# Side-chain substitutions in a minibinder against immunity protein 21

The target was immunity protein 21 of a polymorphic toxin system.

Target sequence: MTHTKQAWLDGTDSGWYVLCPEATAAGWTGEEADVFEGGYAAVHRVAGHGDLLVLGAEPLPVRWLAQERIFVRPVDLDLDDDLRPPVAEALRAGVWEDGPVAELTAGRYLLIDTVGGGAEAIELGEYLTVDLPPGRYRVQSLLITPDRPAPCYLERLVPLA

Starting binder sequence: SLRARLASLSPEELRRAFELYEQLGDSPGFRRARRENPRDFRENREPIREAIYQVIFAELSAP

All structures and effects described here were computed from models of the binding interface, not measured.

## Trial 1: L14A

The starting design served as the first baseline, the design to beat. Its L14, in helix 2, rested against target L143 and P151. Shortening it to alanine was predicted to be deleterious. The variant had no reliable bound pose, perhaps because a methyl group could not fill this hydrophobic patch.

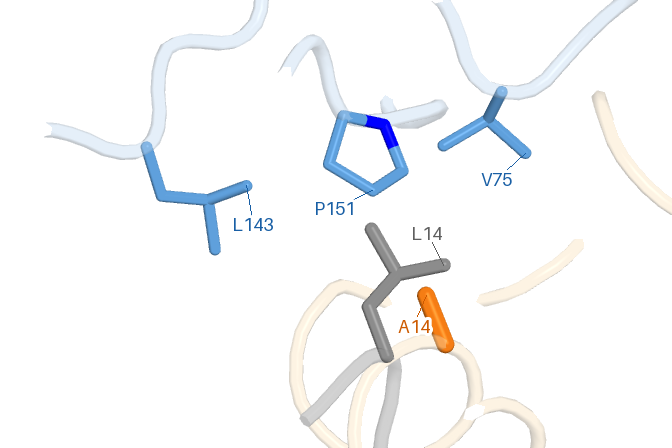
Binder L14A near target V75, L143 and P151, with the old side chain in gray, the new one in orange and target residues in blue. Dashes in these pictures mark polar contacts in a single prediction; some don't hold up in repeat predictions, and the text doesn't count them.

## Trial 2: R42I

Isoleucine replaced R42 in binder helix 4, which formed salt bridges with target E120 and E126. The variant came out behind in the prediction, and its placement on the target was uncertain. A short, nonpolar side chain probably had little to offer these acidic residues.

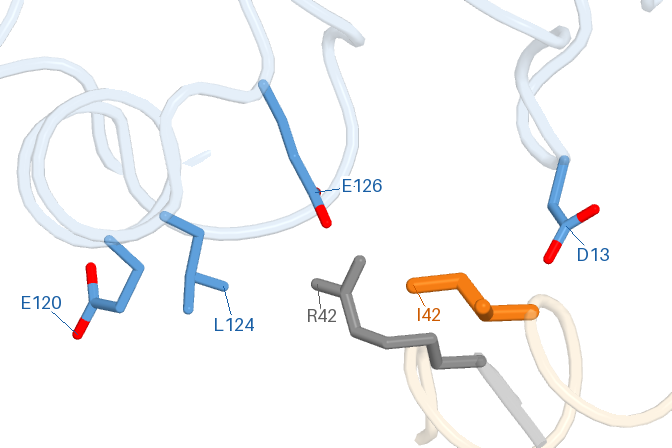
Binder R42I with target D13, E120, L124 and E126.

## Trial 3: D26G

D26 in binder helix 2 hydrogen-bonded to target S14, W16 and the backbone of G15, and also lay against W16. Changing it to glycine was predicted to be beneficial, and D26G joined the baseline.

G26 only grazed target S14. Binder L14 also lost contact with target L143, and binder R34 lost its hydrogen bond to the target D13 backbone. These contacts did not explain the gain, though stripping water from the aspartate may have cost more than its hydrogen bonds repaid.

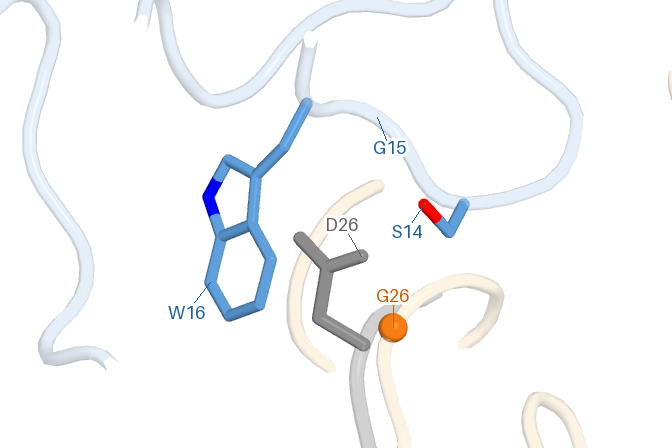
Binder D26G beside target S14, G15 and W16.

## Trial 4: A7H and F18R

Binder A7, in helix 1, lightly brushed target V75, D76 and P151, while binder F18, in helix 2, packed against target E58, L60 and Y153. With histidine at 7 and arginine at 18, the design came out ahead in the prediction, and both substitutions were carried forward.

H7 met target A150, and R18 stretched across target Y40, G56, A57, E58 and Y153, despite the nearby positive charge of target R73. Binder R3 gained a salt bridge to target D76, and binder L6 and L14 picked up target V75 and L143, respectively, though L14 let go of V75. Broader packing may have helped, but this trial could not credit either substitution alone.

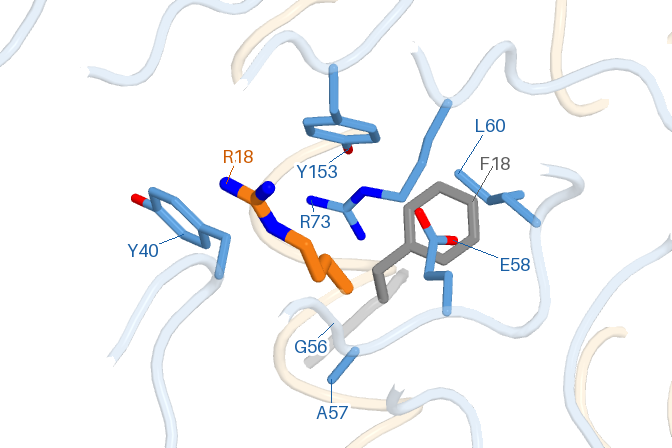
Binder F18R among target Y40, E58, L60, R73 and Y153.

## Trial 5: R45H

R45 in binder helix 4 made a salt bridge with target D13. Histidine there was predicted to be strongly deleterious. It made only glancing contact with target T12, D13 and P59, the binder shifted, and its R18 came away from target G56 and A57. Being shorter and mostly uncharged, histidine probably could not sustain the pairing with D13.

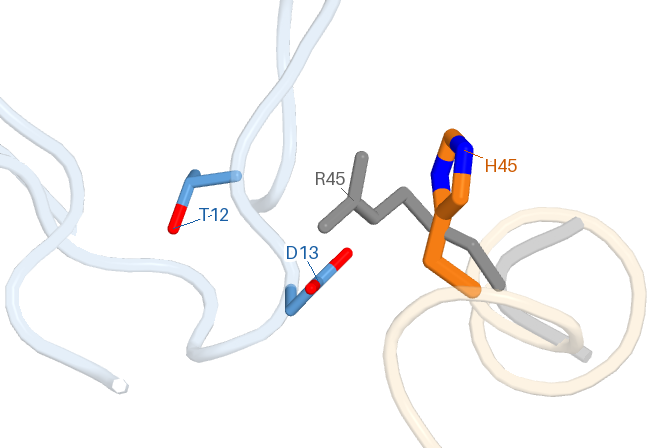
Binder R45H near target T12 and D13, with the old binder superimposed on the new pose.

## Trial 6: Y21L and E22H

Neighbors in binder helix 2 changed together, Y21 to leucine and E22 to histidine. Y21 had covered target G15, A57, E58 and P59. E22 had touched target W16, G38 and A57 and hydrogen-bonded to the G38 backbone.

The pair came out far behind in the prediction. No dependable model of the complex emerged, and either substitution, or both, could have been responsible.

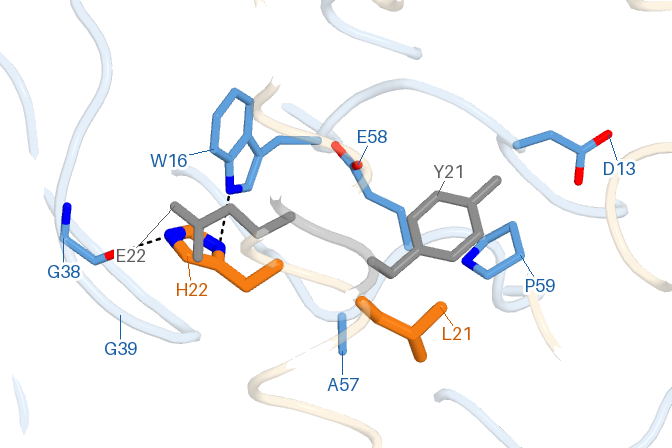
Binder Y21L and E22H with target W16, G38, A57, E58 and P59.

## Trial 7: R35N

In binder helix 3, R35 lay along target G30, E31 and V115 and formed a salt bridge with target D34. Swapping it for asparagine was predicted to be highly deleterious, leaving the binding pose unresolved. Asparagine is polar, but it likely lacked both the charge to pair with D34 and the length to cover the surrounding surface.

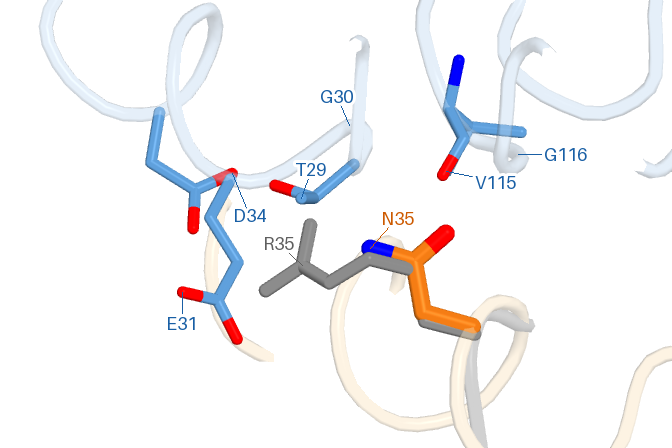
Binder R35N, overlaid on the earlier design's pose, near target G30, E31, D34 and V115.

## Trial 8: R49S

Serine took the place of R49 in binder helix 4, which contacted target G11 and P59 and hydrogen-bonded to the backbone of target T12. In the prediction, this variant came out far behind the baseline and could not be positioned with confidence. Serine can donate a hydrogen bond too, but it was probably too short to reach this loop.

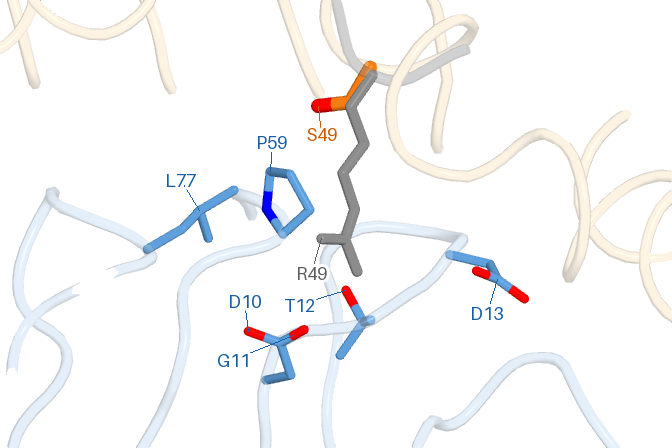
Binder R49S, overlaid on the earlier design's pose, near target G11, T12 and P59.

## Trial 9: Y21L

Binder Y21, which sat against target G15, A57, E58 and P59, became leucine, this time with binder E22 unchanged. The substitution was predicted to be strongly deleterious, again without a trustworthy pose. Losing the tyrosine's broad ring could therefore have been enough to account for trial 6, while the effect of E22H remained unknown.

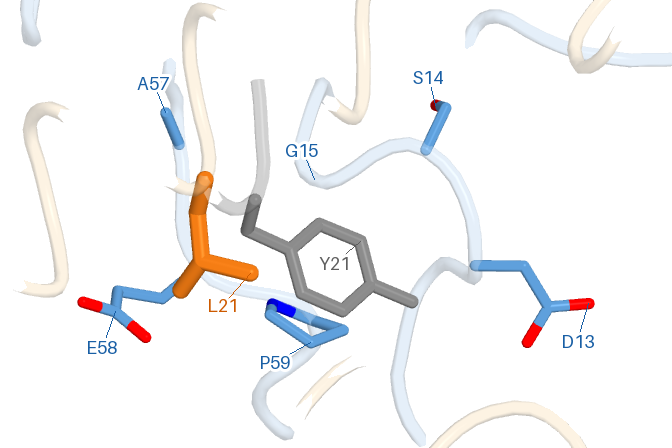
Binder Y21L beside target G15, A57, E58 and P59.

## Trial 10: R18I

Binder R18 spanned target Y40, G56, A57, E58 and Y153, close to the like-charged target R73. An isoleucine at this position came out far behind in the prediction.

I18 kept only Y40 and Y153, although binder R31 gained contact with target W16. Reaching the target loop from G56 to E58 seemed to matter more than relieving any repulsion from R73.

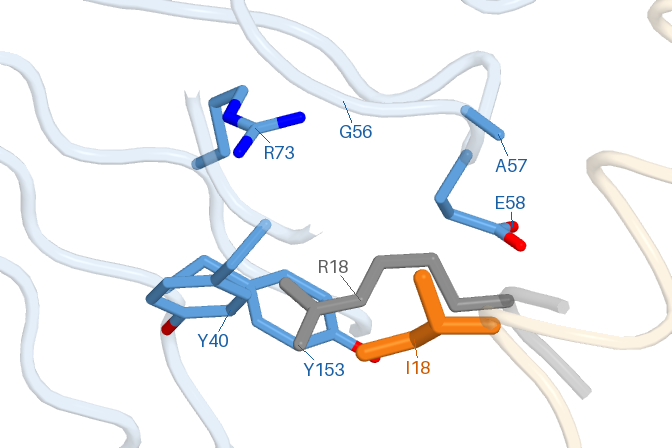
Binder R18I with target Y40, G56, A57, E58, R73 and Y153.

## Trial 11: R42L

Binder R42, the salt-bridge partner of target E120 and E126, was changed to leucine. The effect was predicted to be severely deleterious, and no convincing bound arrangement was found. Leucine generally suits a helix better than the isoleucine of trial 2, so the shared problem was more likely the missing charge and reach.

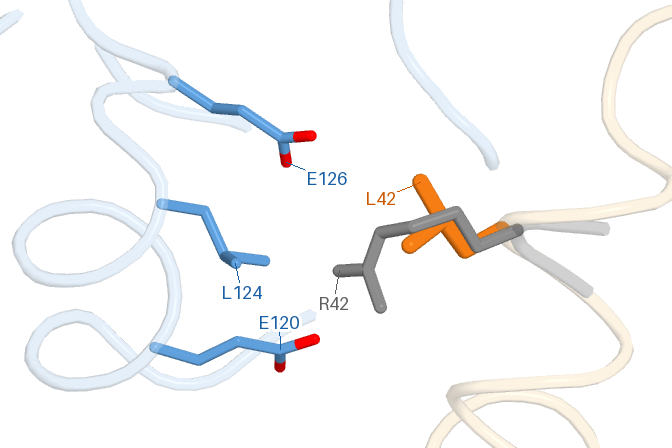
Binder R42L, overlaid on the earlier design's pose, near target E120, L124 and E126.

## Trial 12: L2W

L2 in binder helix 1 had no consistent contact with the target. With tryptophan there, the design came out far ahead in the prediction and became the baseline.

W2 packed against target L60. Elsewhere, binder R31 gained packing against target T114 and a hydrogen bond to its backbone, while binder R3 lost its salt bridge to target D76. The large indole ring probably reached hydrophobic surface that leucine could not, extending the interface.

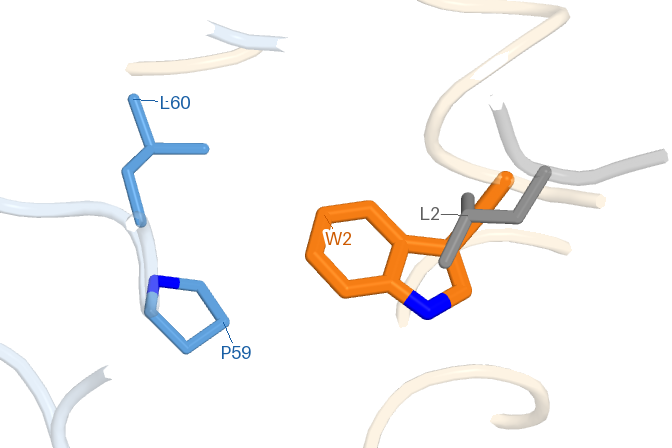
Binder L2W next to target P59 and L60.

## Trial 13: R45N

Asparagine replaced binder R45, which still formed its salt bridge with target D13. This was predicted to be strongly deleterious.

N45 scarcely reached D13, and the losses spread: binder W2 left target L60, binder R18 left target G56, and binder R31 lost its hydrogen bond to the target G30 backbone. Together with R45H, this suggested that polarity alone could not stand in for a long, positive side chain.

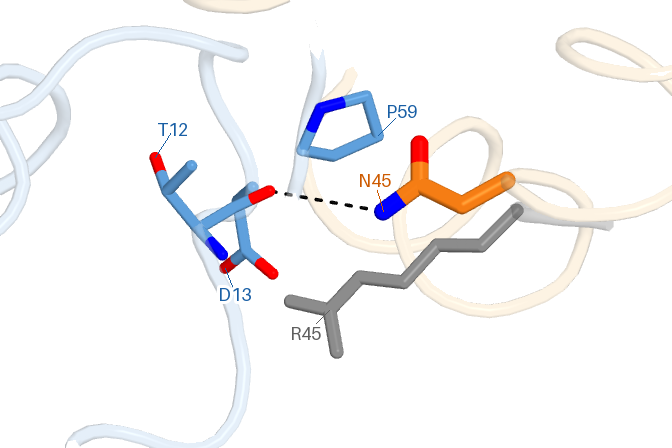
Binder R45N near target T12, D13 and P59, with the old binder superimposed on the new pose.

## Trial 14: R18F

Binder R18, now touching target Y40, G56, E58 and Y153, was returned to the starting phenylalanine. The reversal came out far behind in the prediction.

F18 contacted target Y40, E58, V75 and Y153. However, binder W2 and R31 lost their packing against target L60 and T114, respectively, and binder L14 lost a backbone hydrogen bond to target Y153. Because binder H7 stayed in place, this trial showed that arginine itself was favored in this baseline, possibly because it seated the whole binder better.

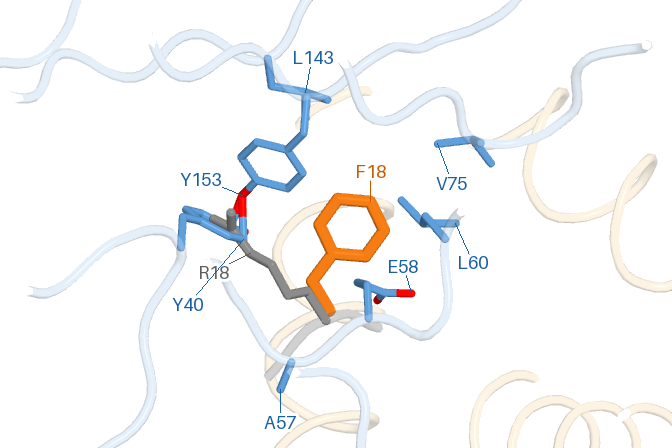
Binder R18F among target Y40, E58, V75 and Y153.

## Trial 15: R32Q

R32 in binder helix 3 made no lasting contact with the target. Glutamine was predicted to be neutral, and the baseline kept its arginine. Q32 did not engage the target either, suggesting that the binder's arginines mattered through specific partners more than through overall charge.

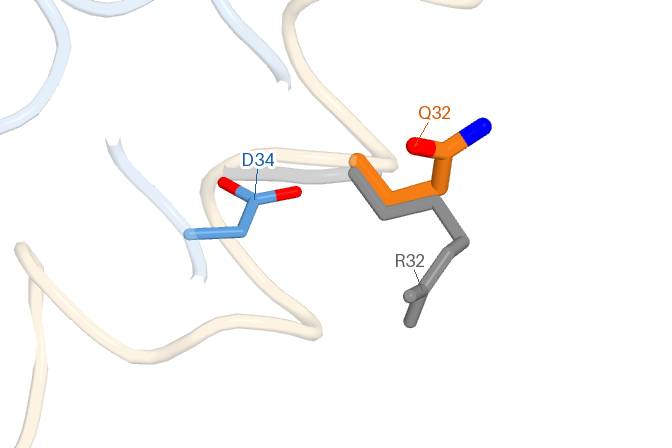
Binder R32Q with target D34.

## Trial 16: Y21R

Binder Y21, resting on target E58 and P59, was exchanged for arginine. The substitution was predicted to be highly deleterious.

R21 touched the same residues but formed no salt bridge with E58. Binder R18 gained a backbone hydrogen bond to target E58 while losing target G56, and binder Y53 stopped packing against E58. A flexible chain may have supported its neighbors less well than a flat ring, even with an opposite charge nearby.

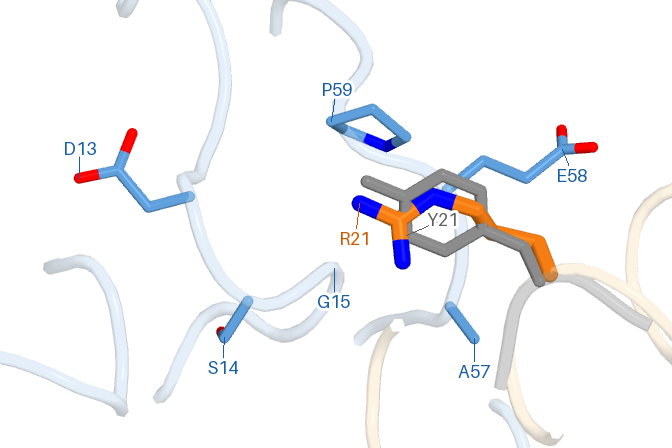
Binder Y21R near target G15, A57, E58 and P59.

## Trial 17: Y21L

Leucine was tried in place of binder Y21 in the baseline containing W2, where the tyrosine lay against target E58 and P59. It came out far behind in the prediction.

This time a pose was resolved, with L21 against target A57, E58 and P59, and binder P11 newly touching target T145. But binder W2 lost target L60, binder R18 lost target G56, and binder Y53 lost its hydrogen bond to target E58. As with Y21R, the tyrosine's shape appeared to matter for contacts beyond its own.

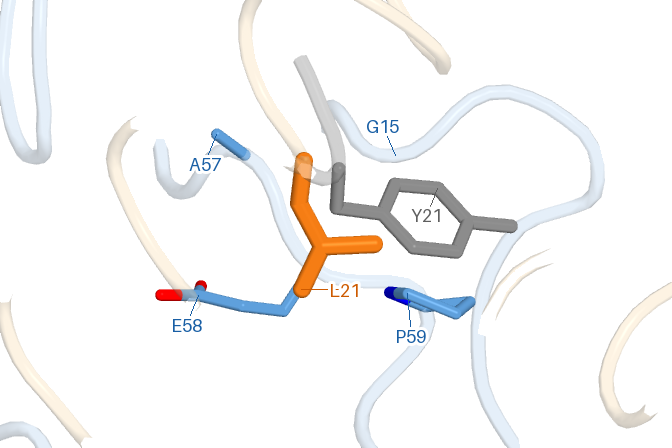
Binder Y21L with target G15, A57, E58 and P59.

## The best design and what the target favored

The best design was the one from trial 12, carrying L2W, A7H, F18R and D26G. It came out far ahead of the start in the prediction, with a confidently modelled interface.

Final binder sequence: SWRARLHSLSPEELRRARELYEQLGGSPGFRRARRENPRDFRENREPIREAIYQVIFAELSAP

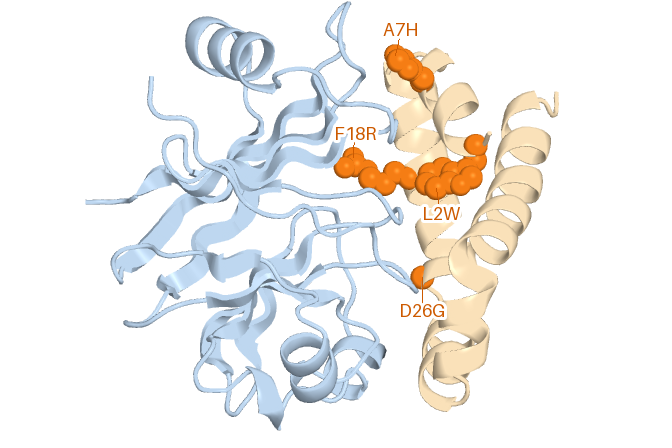
The final complex, with the target in pale blue, the binder in pale orange and side chains that differ from the start as orange spheres.

The predictions favored long, positive side chains facing the target's acidic residues: binder R35 for target D34, binder R42 for target E120 and E126, and binder R45 for target D13. They also favored arginine at binder position 49, reaching the target T12 backbone, and at 18, spanning target Y40, G56, E58 and Y153. Binder R31, R34 and Y53 added polar contacts but were never varied.

For packing, the preferred binder residues were tryptophan at 2 against target L60, leucine at 14 against target L143 and P151, and tyrosine at 21 against target E58 and P59. Glycine was favored over aspartate at binder position 26, position 32 tolerated glutamine, and H7 was never tested alone.

The predictions argued against giving the tested interface arginines shorter or uncharged replacements, trimming binder L14 to alanine, or trading binder Y21 for leucine or arginine. Several such substitutions still touched the target while disturbing distant contacts, so a side chain was best judged by its effect on the whole modelled interface.